Point mutations in a minibinder against a KH domain protein

The target was an ATP-dependent RNA helicase PRP5/DDX46/KHDC4 KH domain-containing protein, possibly just one domain of it: MGEHYEGELEINDFPLNARWKVTHKETLGPISEWTGAAITTRGQFFPSGKVPGPGDRKLYLFIQGPTEQSVNRAKAELKRVLEDITNPN

The starting design was a 90-residue minibinder: NPAASRRETFRLSRRQFRELYRLLRALKEGWDLDDEEKRHFRRIIRKLVRQFRRSGRVTVDEADFRDLPEQYRNNAFNMTVEIIEQLLAQ

The site comprised the target's helical residues L16, R19, W20, T23 and K25, strand residues T40 and T41, and loop residues H24, Q44, F45 and L59. At the start, the binder's first helix lay against target W20 and hydrogen bonded to K25, while its fourth helix covered L16, R19, Q44, F45 and L59. All structures and binding outcomes here were computed, and none came from an assay. Each round tested one mutation on the best design so far, called the template.

The first round made N78→S in the binder's fourth helix, where the asparagine rested against target F45. Here's what that did in the prediction: it raised affinity by a large margin. Serine still touched F45, while binder W31 lost its hydrogen bond and packing with target T23. A smaller side chain may have let the helix settle against the aromatic ring, though the contacts alone didn't explain the gain. This variant became the template.

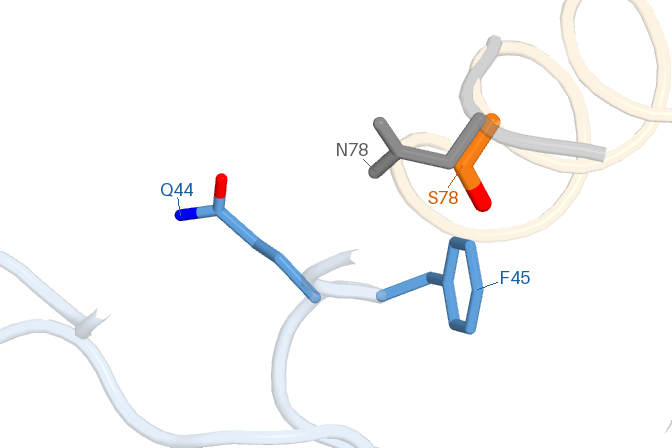
N78→S beside target Q44 and F45, with the old side chain in gray, the new one in orange and target residues in blue. In every panel, a dashed line is a polar contact in that particular model; some don't hold up in repeat predictions, and the text doesn't count them.

Next came M79→F, one position along, replacing a methionine that touched target L16 and W20. The variant showed greatly reduced predicted binding. It could not be placed reliably on the target, so there were no new contacts to read. Perhaps this template could not accommodate a rigid ring in place of a flexible chain. M79 stayed.

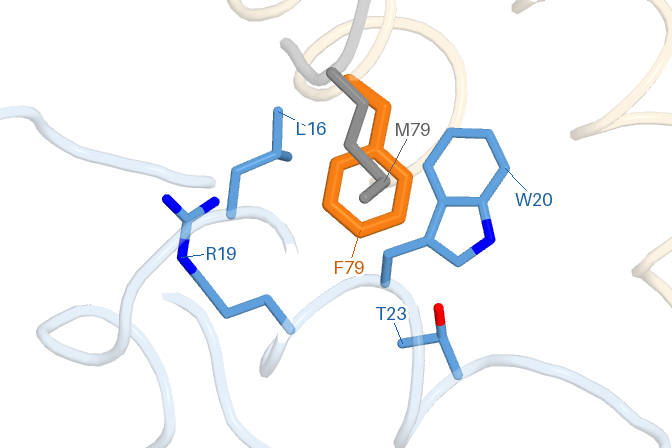
M79→F with target L16, R19, W20 and T23.

Q71→T shortened a fourth-helix glutamine that lay against target T40. As for this mutation, the binder ended up binding worse in the model. Threonine touched T41 instead and binder W31 regained its hydrogen bond to T23, but binder L23 and I83 both came off target W20. Glutamine's reach may have helped seat the binder, and it was kept.

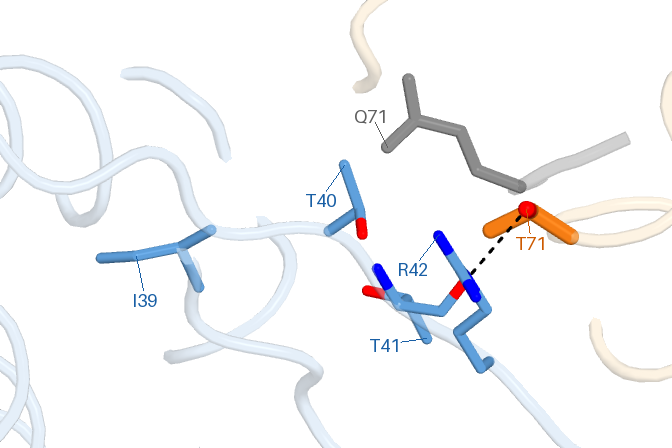
Q71→T with target I39, T40, T41 and R42.

N74→L put a hydrocarbon side chain where a fourth-helix asparagine met target Q44. The computed verdict: probably a much worse binder. No trustworthy arrangement of the complex emerged. Leucine cannot hydrogen bond through its side chain, which plausibly made it a poor match for this polar stretch of loop. The template kept N74.

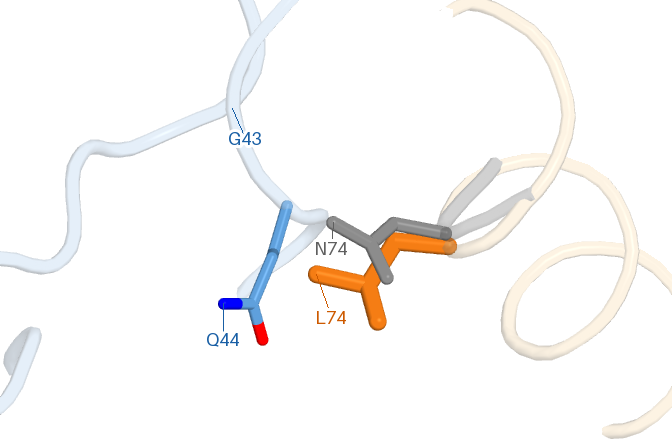
N74→L near target G43 and Q44, with the variant laid onto the earlier design's pose.

E82→S replaced a fourth-helix glutamate that formed a salt bridge with target R19 and leaned on L16 and F45. For this variant, predicted binding deteriorated sharply, and its position on the target was uncertain. Serine has neither the charge to pair with arginine nor the length to cover the hydrophobic neighbors, and either loss could have mattered. It was dropped.

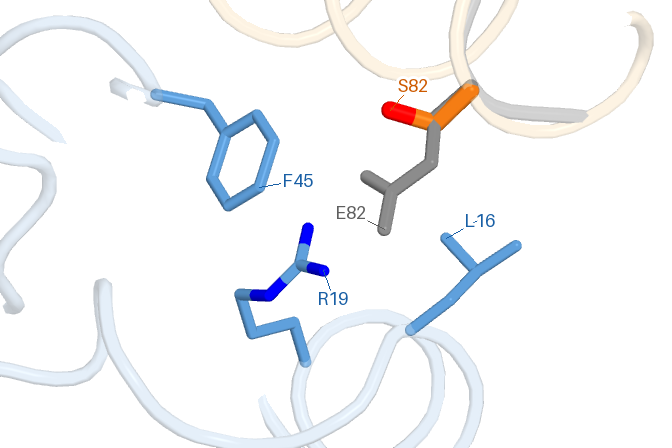
E82→S near target L16, R19 and F45, with the variant laid onto the earlier design's pose.

N75→L changed a fourth-helix asparagine that touched target L59. Modelled affinity increased greatly relative to the template. Leucine kept the L59 contact and also reached target T23. The likely reason was that a nonpolar side chain could fit between L59 and the threonine's methyl group without burying an amide. The template now carried N78→S + N75→L.

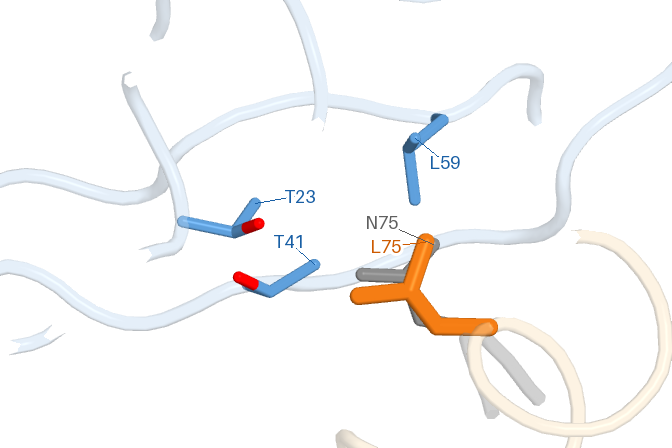
N75→L with target T23, T41 and L59.

The following round tried M79→Q, with the methionine now touching target L16, R19 and W20. Here's what it did to the binder: it lowered predicted affinity a great deal. Glutamine held only L16, and binder L75 lost touch with target T23. Glutamine is about as long as methionine, so its polar tip was the probable problem on this greasy surface. M79 remained.

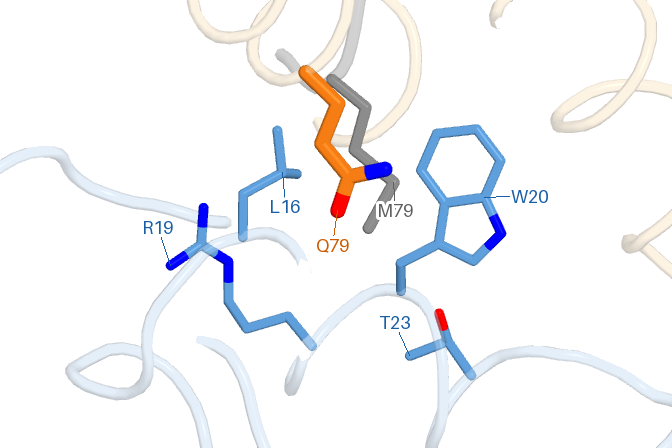
M79→Q with target L16, R19, W20 and T23.

M79→F was then tried on the current template, replacing that same methionine against target L16, R19 and W20. The variant showed essentially unchanged predicted binding. Phenylalanine kept all those partners, although binder I83 lost contact with W20. The two templates differed only by N75→L, so the leucine apparently made the ring tolerable, perhaps by steadying the interface. The template did not change.

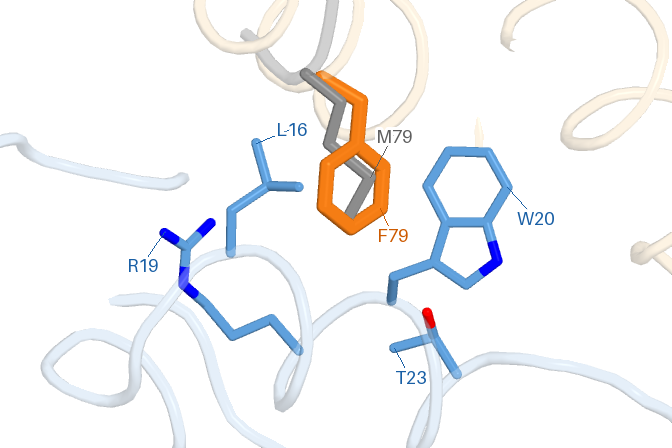
M79→F with target L16, R19, W20 and T23.

L75→R swapped the leucine lying against target T23 and L59 for a long, charged side chain. As for this one, the binder ended up binding far worse in the prediction, with no dependable placement on the target. Burying a charge there was probably costly, consistent with leucine also outdoing the polar asparagine. L75 was retained.

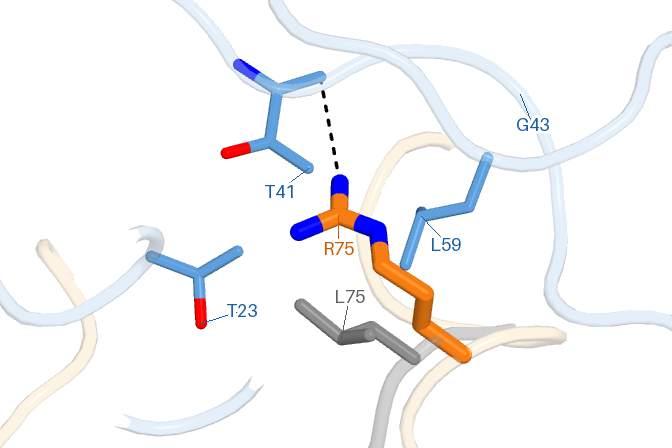
L75→R with target T23, T41, G43 and L59.

E82→A trimmed back the glutamate that paired with target R19 and touched L16 and F45. The computed verdict: probably a worse binder. Alanine reached only L16. Binder L75 picked up target T41, but binder Q71 and N74 lost their hydrogen bonds to the backbone of target T41 and F45, respectively. Removing the salt bridge and some packing seemed to shift the helix as a whole, and the glutamate stayed.

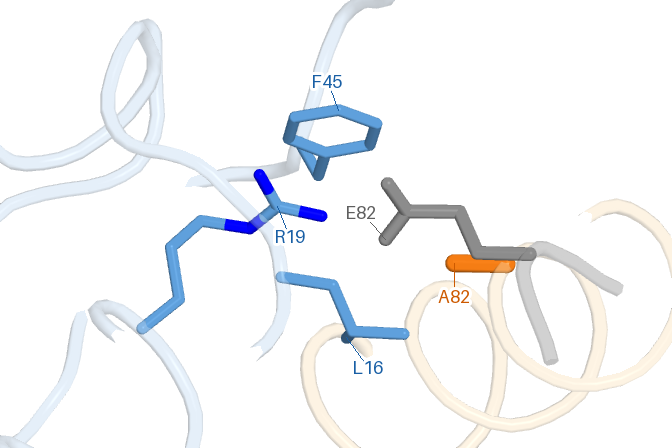
E82→A with target L16, R19 and F45.

Q71→A removed the amide that, in this template, hydrogen bonded to the backbone of target T41. For this variant, predicted binding deteriorated. Alanine touched T41 and R42, binder W31 regained its hydrogen bond and packing with T23, and binder E70 hydrogen bonded to Q44. Meanwhile, binder N74, L75 and E82 lost their packing against target Q44, T23 and F45, respectively. As with threonine, a short side chain here seemed to trade away more useful contacts than it gained, so Q71 was kept.

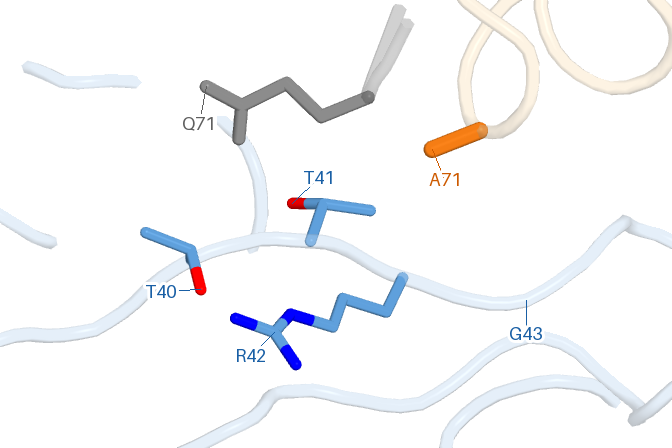
Q71→A with target T40, T41, R42 and G43.

E82→N put a shorter, neutral amide in place of the glutamate contacting target L16, R19 and F45. Modelled affinity decreased steeply relative to the template. Asparagine hydrogen bonded to R19 and touched F45, binder R6 gained a hydrogen bond to Q44, and L75 reached T41. However, neither position 82 nor M79 touched target L16 any longer, and the backbone hydrogen bonds from Q71 and N74 disappeared. A neutral hydrogen bond apparently could not stand in for glutamate's charge and reach. The mutation was discarded.

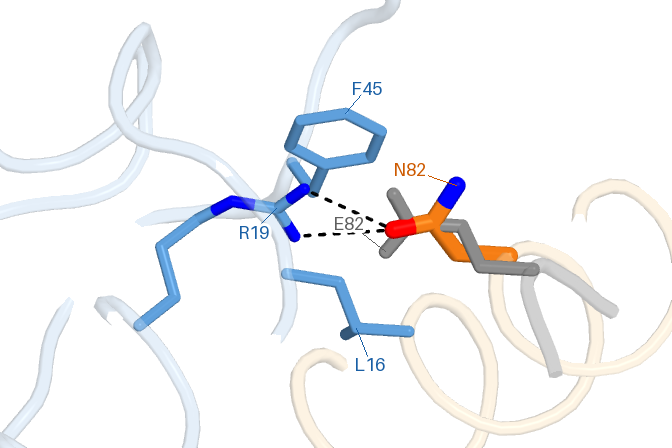
E82→N with target L16, R19 and F45.

L23→M altered a leucine in the binder's first helix that lay against target W20. Here's what it did: it left predicted affinity about the same. Methionine also rested on W20, suggesting that either hydrophobic chain could cover the ring. The template kept leucine.

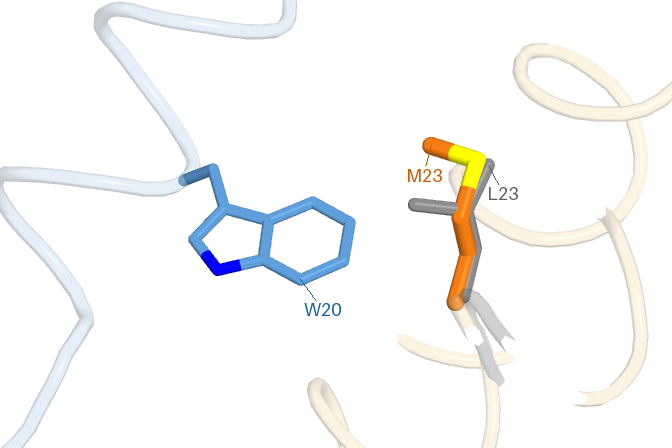
L23→M with target W20.

D32→L changed a binder loop aspartate that only grazed target K25. The variant showed roughly unchanged predicted binding. Leucine was just as marginal a neighbor, so the aspartate's charge had probably contributed little. It was not carried forward.

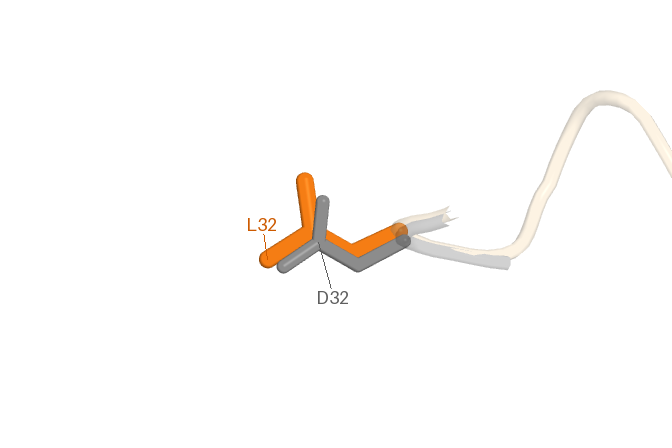
D32→L, with no target residue close enough to be drawn.

A3→S sat in the loop at the binder's N-terminus, where alanine had no consistent contact with the target. As for this mutation, the binder was predicted to bind about as well as before. Serine made no lasting contact either, which likely explained the indifference. A3 stayed.

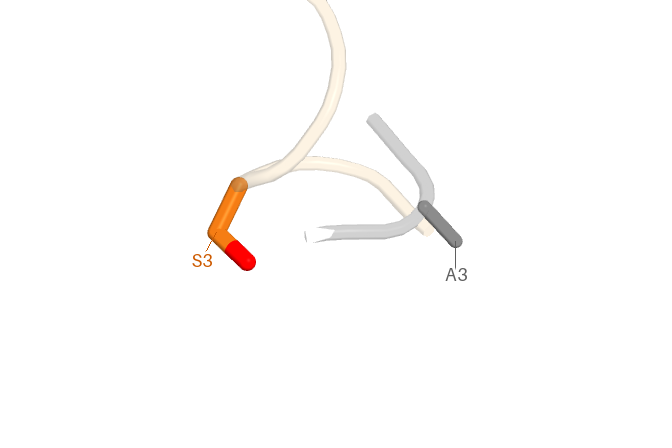
A3→S, with the old binder laid onto the new pose and no target residue close enough to be drawn.

E82→V put a branched hydrophobic residue in place of the glutamate spanning target L16, R19 and F45. The computed verdict: probably a much worse binder. The complex had no reliable predicted arrangement. Like serine, alanine and asparagine, valine is short and cannot form the salt bridge, though the contacts didn't settle why alanine suffered least. E82 was kept.

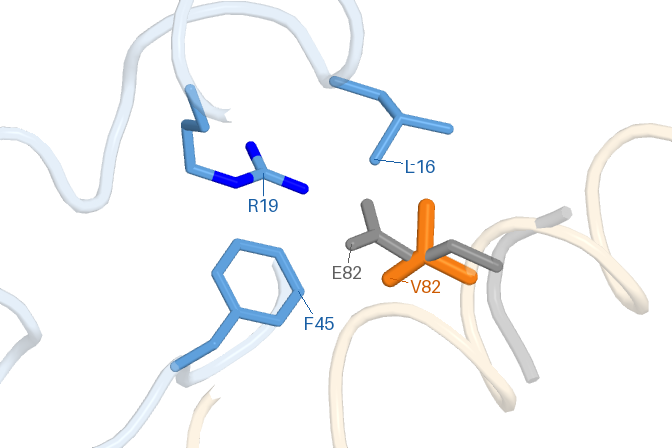
E82→V with target L16, R19 and F45.

The best design overall was N78→S + N75→L, with a confidently modelled interface and far better predicted binding than the start: NPAASRRETFRLSRRQFRELYRLLRALKEGWDLDDEEKRHFRRIIRKLVRQFRRSGRVTVDEADFRDLPEQYRNLAFSMTVEIIEQLLAQ

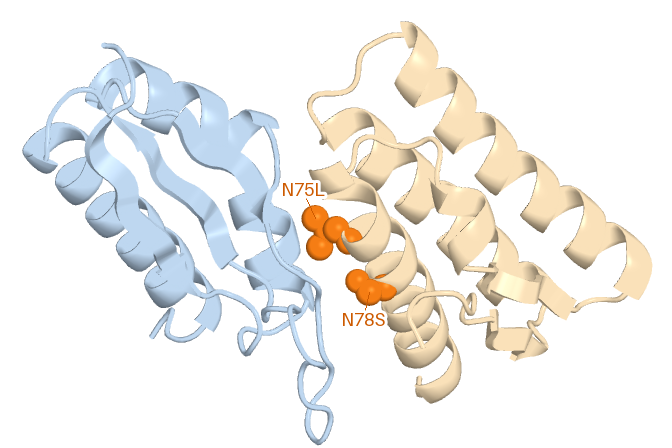
The final complex, with the target in pale blue, the binder in pale orange and the side chains that differ from the start as orange spheres.

For this target, the predictions favored an interface carried mainly by the binder's fourth helix. They preferred leucine at 75 against target T23 and L59, a small serine at 78 beside F45, and a hydrophobic residue at 79 over L16, R19 and W20, where methionine suited both templates and phenylalanine only the one with L75. Polar side chains mattered too: glutamate at 82 to pair with R19, and the amides of Q71 and N74 to bond with the backbone of T41 and F45. Binder L23, L27 and I83 covered target W20, with methionine acceptable at 23, while E29 and G30 held K25 through backbone hydrogen bonds. The changes at peripheral positions 3 and 32 made little difference. The predictions argued against polar or charged residues at 75, glutamine at 79, leucine at 74, shorter side chains at 71, and short, uncharged replacements for E82.